Interviewer: The target is a GCN5 family acetyltransferase from the Terrabacteria group, or possibly one domain of it: MAITVRLIARDELPQLLLLYSHLNPVDAPLPSDDVLQSLWDKILSDPRLYYIVADLSGQLVATCHLIIVPNLTRGARPYGIIENVVTHSDYRQMGIGTQVLHYALNLAWKQQCYKVMLLSGSKREETLRFYEQAGFQRGVKTGFIALPPEEFKSGSVDISPNK

The starting minibinder is: LLELFNIKPNMTGNDELAIMAAAMDYIRSRLGNNAAAQRAITAFPRAFQRFRRRFRRRRGATGRQFARDLRRFIRRFFRRHLQ

Predicted structure:
């Protein structure tokens, strides 16, 4: 196998951040190095958070983030959420993203998850078929997103939640 | 050079990933980890994807033509980046 899909290593944060530029080329700035390292340590110590990477001869070329959420319904079985699915733009259409998603799903099933879900930011048929080929079903639920109002954005004068 | 790459008429996505991995390994074996190595490693997948896109636009093209054109692409790439 030319590619290895595995969990990320602690020293691979710079490559992960580089991969994220292929997901969001224009994104909010990162905090200071100290804040970022503290966050990374917390992430790596959290048994619910899984950062899965595709390694091609030492280069990380794809990733996703799996969150496993404890749950009290469905026989107290957990469920999974996948976020930040990205393949390096120069390595797309080579089956890498599917391998990353298969790894994430297998990990979730081993954790006894009764489902794994994600939301696609794209409605293009190519994207929807990509997720279907990885084992997801479209149209099962309706997605809703709420975004923070202006008073809760960074740099706002008054961030006082209303009860 | 070409003996380092497993080029076939009917290349799969995994076969193409193996080409990419072999190219990275070859660049490192020739240039180590210097700046020229990094430039070549960055350039190879971009150039390969351009090659693939150009080839796919041709209707009726065969796997043997792909393999021939891929060998030519590899020779040209490394002539440019290692000479």
């Amino acid at each position: 196998m030319a590619i290895t899909v595995r969990l990320i290593a602690r020293d691979e944060l710079p490559q992960l951040l580089l991969l994220y530029s292929h997901l969001n080329p224009v994104d909010a700035p990162l905090p200071s190095d100290d804040v970022l390292q503290s966050l990374w340590d917390k992430i790596l110590s959290d048994p619910r958070l899984y950062y899965i990477v595709a390694d091609l001869s030492g280069q990380l070329v794809a990733t996703c983030h799996l969150i496993i959420v404890p749950n009290l319904t469905r026989g107290a079985r957990p469920y999974g959420i996948i976020e930040n699915v990205v393949t390096h733009s120069d390595y797309r259409q080579m089956g890498i993203g599917t391998q990353v998603l298969h790894y994430a799903l297998n990990l979730a099933w081993k954790q006894q998850c009764y489902k794994v879900m994600l939301l696609s930011g794209s409605k293009r048929e190519e994207t929807l078929r990509f997720y279907e080929q990885a084992g997801f079903q479209r149209g099962v639920k309706t997605g809703f997103i709420a975004l923070p109002p202006e008073e809760f954005k960074s740099g706002s004068v008054d961030i006082s939640p209303n009860k | 050079l070409l003996e380092l790459f497993n080029i076939k008429p009917n290349m799969t996505g995994n076969d193409e990933l193996a080409i990419m991995a072999a190219a990275m390994d070859y660049i490192r074996s020739r240039l180590g980890n210097n700046a020229a190595a990094q430039r070549a490693i960055t350039a190879f997948p971009r150039a390969f994807q351009r090659f693939r896109r150009r080839f796919r636009r041709r209707r009726g093209a065969t796997g043997r033509q792909f393999a021939r054109d891929l060998r030519r692409f590899i020779r040209r790439f490394f002539r440019r980046h290692l000479q």

Where do they meet?

Designer: Binder helix 1 lies across the target's Leu56, Tyr91, Met94 and Ile96 and hydrogen-bonds to its Ser57. Helix 2 follows the target loop from Asp90 to Gln93. All structures and outcomes here come from computation, not experiment.

Interviewer: With L17W+R28V, would the binder hold on more firmly?

Designer: No, far less firmly, the prediction says. Binder Leu17 nestles against target Leu56, Met94 and Ile96, while Arg28 hydrogen-bonds to target Ser57. The variant has no reliable placement. Tryptophan may crowd the hydrophobic patch, and valine's side chain cannot hydrogen-bond, but either could be responsible.

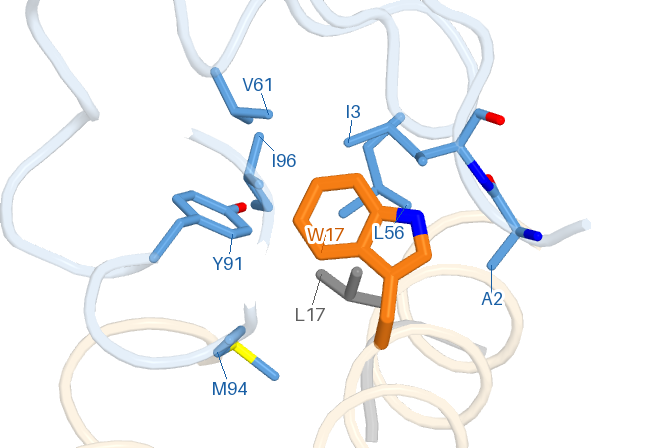
L17W overlaid on the earlier pose, with the old side chain gray, the new one orange, and target residues including Leu56, Met94 and Ile96 blue. Each close-up shows one of several predicted models, with close polar atoms joined by dashes; only those that persist from model to model count as bonds in the text.

Interviewer: Briefly: L4R+T42D and binding?

Designer: The pair improves predicted binding and gives the best design so far. Binder loop position 4 makes no lasting contact either way. On helix 2, Thr42 grazes target Asp90, and Asp42 grazes both Asp90 and Gln59. Binder Gln38 gains a hydrogen bond to that Gln59, which may explain the benefit, though neither substitution can be credited alone.

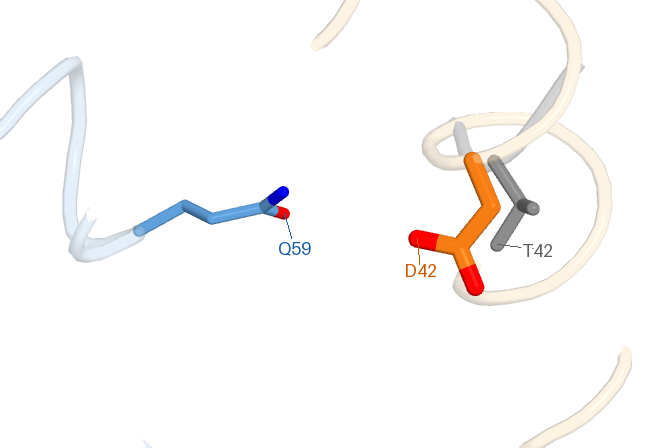
T42D beside target Gln59.

Interviewer: Is the Q38E+Q49F variant a stronger binder?

Designer: No, it's predicted to be weaker. Glu38 loses the bond to target Gln59. Binder Gln49 hydrogen-bonds to the backbone of target Asp90 and Arg92, whereas Phe49 rests against target Met94 instead. Helix 1 also loses some packing. The new hydrophobic contact apparently cannot repay these losses.

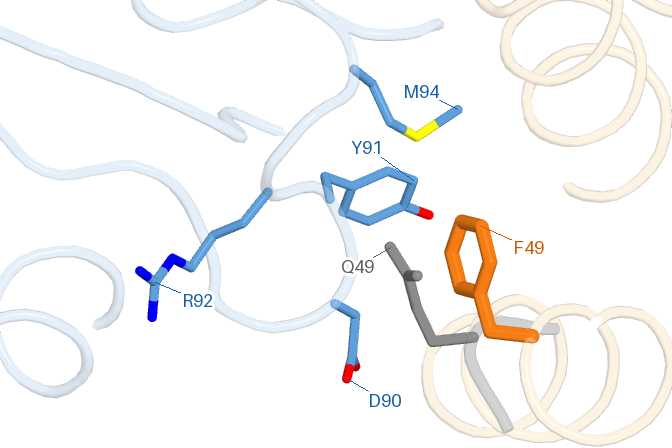
Q49F with target Asp90, Tyr91, Arg92 and Met94.

Interviewer: Tell me plainly whether A40L helps or harms binding.

Designer: It helps in the model, so Leu40 joins Arg4 and Asp42 in the best design so far. Neither alanine nor leucine at this helix 2 position keeps contact with the target, but binder Arg52 gains packing and a hydrogen bond with target Gln93. The effect looks indirect, perhaps through how the helix settles.

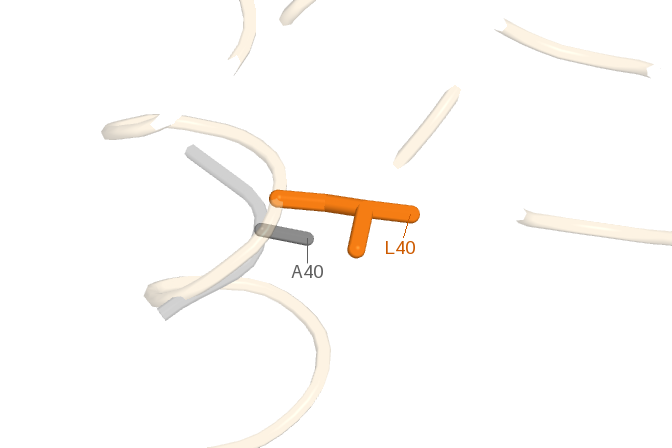
A40L, with no target residue close enough to draw.

Interviewer: Should I expect G13N to boost binding?

Designer: No, expect a steep decline. Binder Gly13, in helix 1, only brushes target Met94, yet with asparagine no convincing complex emerges. So light a contact doesn't explain the loss.

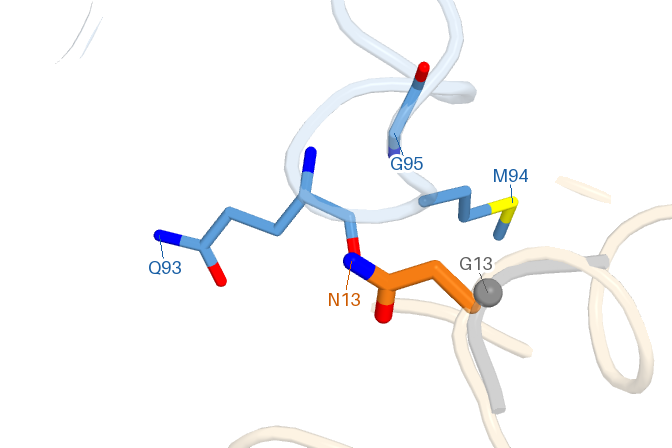
G13N overlaid on the earlier pose near target Gln93, Met94 and Gly95.

Interviewer: Would A18P give a firmer hold?

Designer: No, a much looser one is predicted. Binder Ala18 skims target Ala2, and proline loses that touch. The binder's Asn14, Glu16 and Ala21 also lose contact with target Gln99, Met94 and Leu56, respectively. Proline lacks the backbone hydrogen a helix needs, so it probably distorts helix 1.

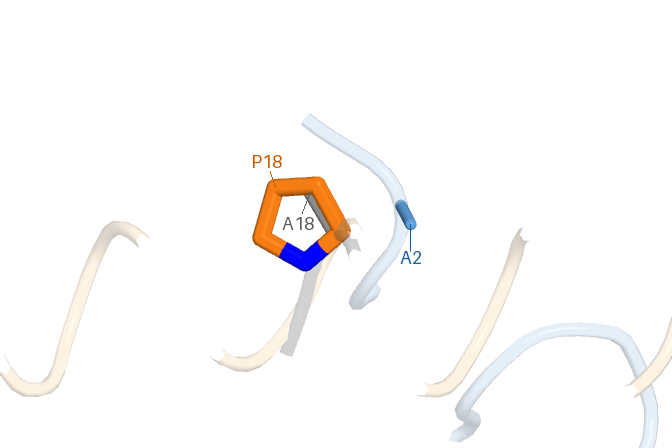
A18P beside target Ala2.

Interviewer: In brief, what does G13N+M20L do to binding?

Designer: It severely impairs predicted binding, leaving no dependable pose. Binder Met20 normally lies against target Tyr91 and Met94. Branched leucine might fit differently, but G13N alone has this result, so the pair says little about position 20.

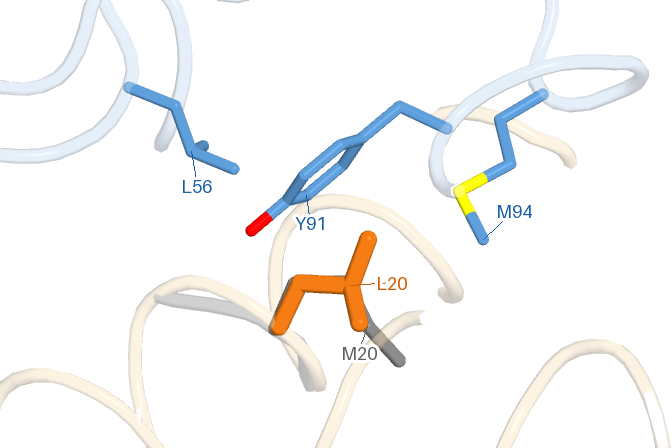
M20L overlaid on the earlier pose among target Leu56, Tyr91 and Met94.

Interviewer: Is G13N+E16Q a stronger binder?

Designer: No, it's computed to be far weaker, again without a trustworthy placement. Binder Glu16 leans on target Met94 from helix 1. Removing its charge does not rescue the Asn13 design.

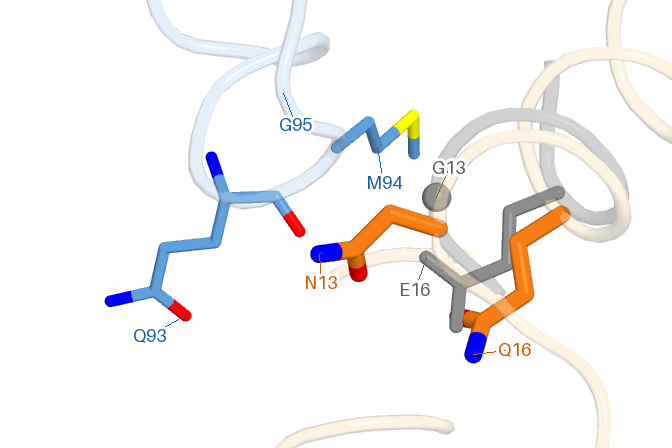
G13N+E16Q overlaid on the earlier pose by target Gln93, Met94 and Gly95.

Interviewer: Plainly, does G13N+Q65S help or harm?

Designer: It harms predicted binding greatly. Binder Gln65, on helix 3, has no regular contact with the target, and shortening it to serine leaves the complex unresolved. Asn13 is enough to account for that.

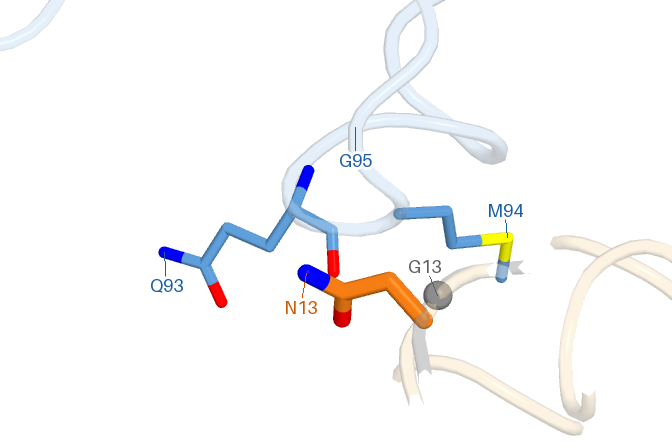
G13N overlaid on the earlier pose next to target Gln93, Met94 and Gly95.

Interviewer: Should I expect a boost from R28E+R52Q?

Designer: No, expect a sharp fall. Binder Arg28 hydrogen-bonds to the backbone of target Ser57, while Arg52 bonds to target Gln93 and the backbone of Arg92. The variant finds no credible pose. Glutamate cannot donate to a backbone carbonyl as arginine can, and glutamine has less reach, so both anchors may be compromised.

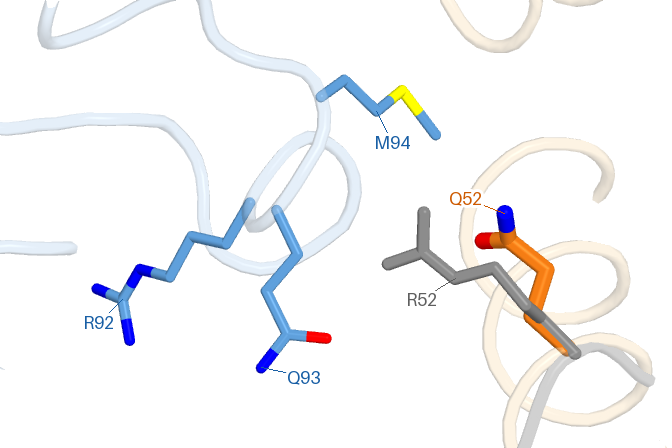
R52Q overlaid on the earlier pose with target Arg92, Gln93 and Met94.

Interviewer: With just E16Q, would the binder hold more firmly?

Designer: No, about as firmly in the model, so it isn't kept. Gln16 has only a glancing contact with target Met94, where Glu16 packs. Binder Asp25 and Arg28 gain hydrogen bonds to target Ser57, but the binder loses contacts with target Ile3, Met94 and Gln99. These changes seem to cancel.

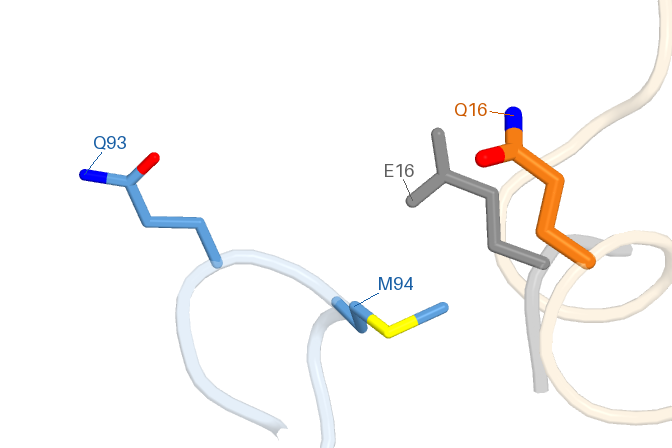
E16Q beside target Gln93 and Met94.

Interviewer: Briefly: M20F+R28A and binding?

Designer: It badly impairs predicted binding, and no reliable pose remains. A rigid ring replaces flexible Met20 against target Tyr91 and Met94, while alanine removes Arg28's bond to target Ser57. Every variant replacing Arg28 has fared badly, though always with a second substitution.

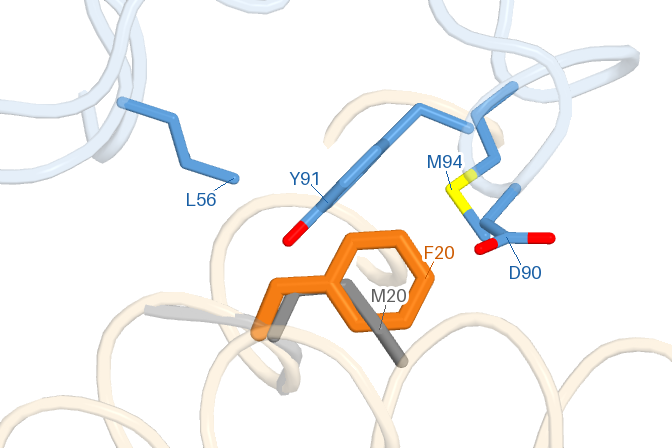
M20F overlaid on the earlier pose among target Leu56, Asp90, Tyr91 and Met94.

Interviewer: Does G13W make a stronger binder?

Designer: No, a far weaker one is predicted, with no clear placement. Tryptophan may be too bulky where glycine just reaches target Met94, although that wouldn't explain the much smaller asparagine.

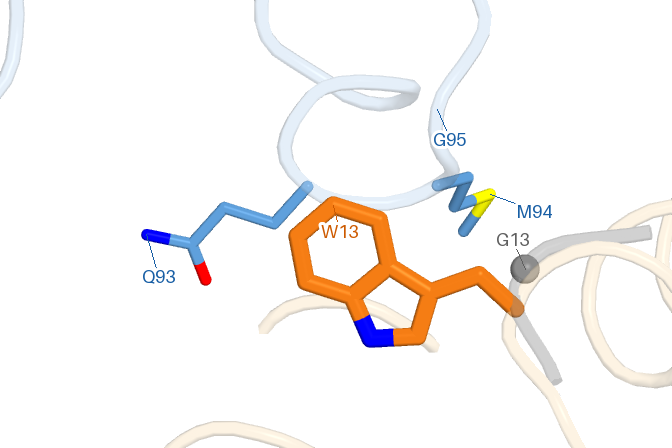
G13W overlaid on the earlier pose near target Gln93, Met94 and Gly95.

Interviewer: Tell me plainly whether G13D+E16Q helps or harms.

Designer: It helps predicted binding, and both substitutions enter the best design so far. Asp13 packs against target Met94, while Gln16 eases away from it. Binder Asp25 and Arg28 gain bonds to target Ser57, and Ile41 meets target Gln59. Binder Phe48 loses target Met94, and Arg52 gives up some hydrogen bonds.

E16Q alone is neutral and G13N+E16Q is far worse, which points to aspartate, at least alongside Gln16. Aspartate and asparagine are similar in size, so charge may matter, perhaps by stabilizing the start of helix 1. The contacts don't settle that.

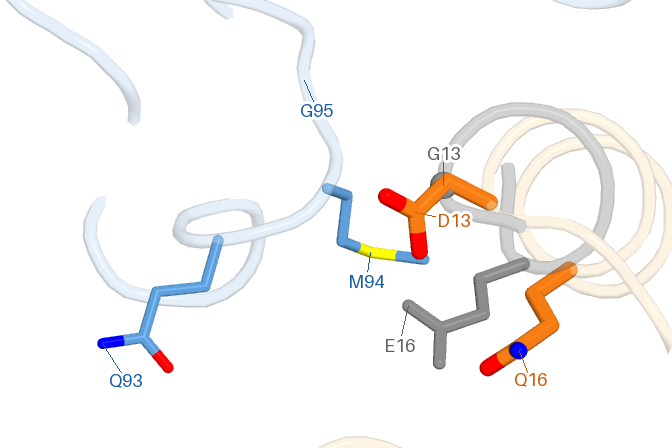
G13D+E16Q with target Gln93, Met94 and Gly95.

Interviewer: Should I expect A21T+D42Y to boost binding?

Designer: No, expect a large decline. Binder Ala21 sits against target Leu56, whereas Thr21 only skims Leu56, Ala2 and Ser57. Tyr42 grazes target Asp90, as Asp42 does, and also Gln59. Binder Arg56 gains a bond to target Gln93, but Met24 and Ile41 lose target Gln59, and Asp25 loses its bond to target Ser57. Branched threonine may disturb a close fit, though tyrosine could contribute.

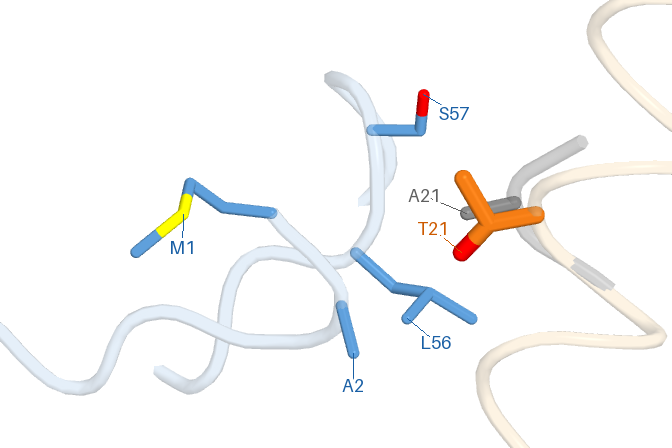
A21T with target Met1, Ala2, Leu56 and Ser57.

Interviewer: Would N14W make the binder hold on more firmly?

Designer: No, much less firmly by prediction, with no convincing pose. Binder Asn14, early in helix 1, lightly touches target Met1, Ala2 and Gln99. That edge may lack room for a large ring.

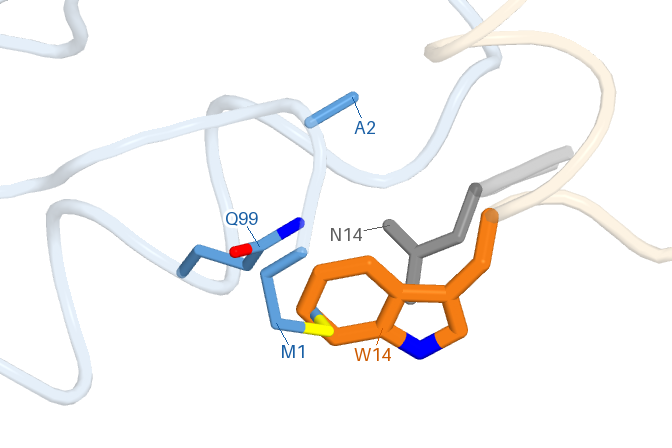
N14W overlaid on the earlier pose by target Met1, Ala2 and Gln99.

Interviewer: In brief, how does R46E affect binding?

Designer: It impairs predicted binding. Binder Arg46, on helix 2, packs against target Asp90 and forms a salt bridge with it. Glu46 keeps the packing but loses the bridge and brings like charges together, which probably explains the decline.

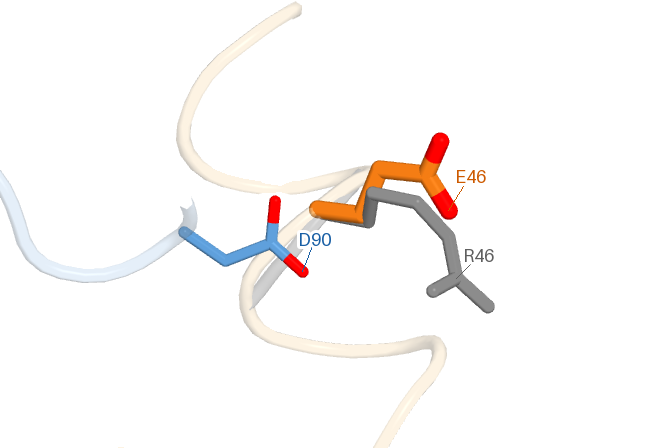
R46E beside target Asp90.

Interviewer: Which design comes out best overall?

Designer: The one carrying L4R+G13D+E16Q+A40L+T42D. It is predicted to bind far better than the start, with a confidently modelled interface: LLERFNIKPNMTDNDQLAIMAAAMDYIRSRLGNNAAAQRLIDAFPRAFQRFRRRFRRRRGATGRQFARDLRRFIRRFFRRHLQ

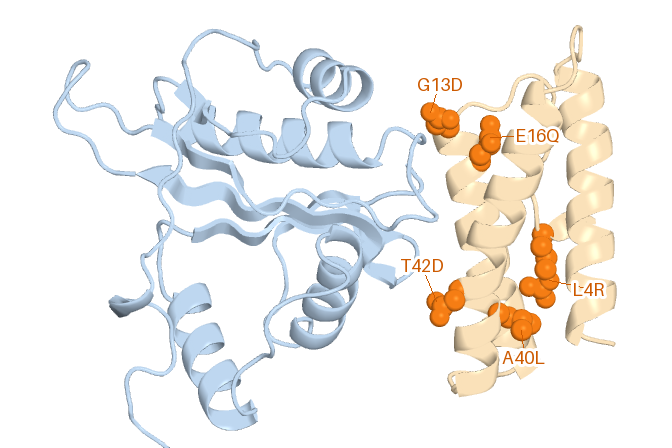
The final complex, with the target pale blue, the binder pale orange and the side chains that differ from the start as orange spheres.

Interviewer: What does this target want from a binder?

Designer: The predictions favor a hydrophobic helix 1 face, with Leu17, Met20, small Ala21 and Met24 covering the target's Leu56, Tyr91, Met94 and Ile96. At position 13 they favor aspartate, paired here with Gln16, against target Met94.

Around that core they favor well-matched polar groups: binder Asp25 and Arg28 for target Ser57, Gln38 for target Gln59, and Gln49 and Arg52 for the backbone of the target's Asp90 to Gln93 loop. Position 46 should be positive to meet target Asp90. Binder Ile41 and Pro45 add packing, and Leu40 seems to help indirectly.

They disfavor proline at 18, asparagine or tryptophan at 13, tryptophan at 14 and glutamate at 46. Enlarging the core side chains or replacing the hydrogen-bonding anchors also looks risky, though that evidence comes only from paired substitutions.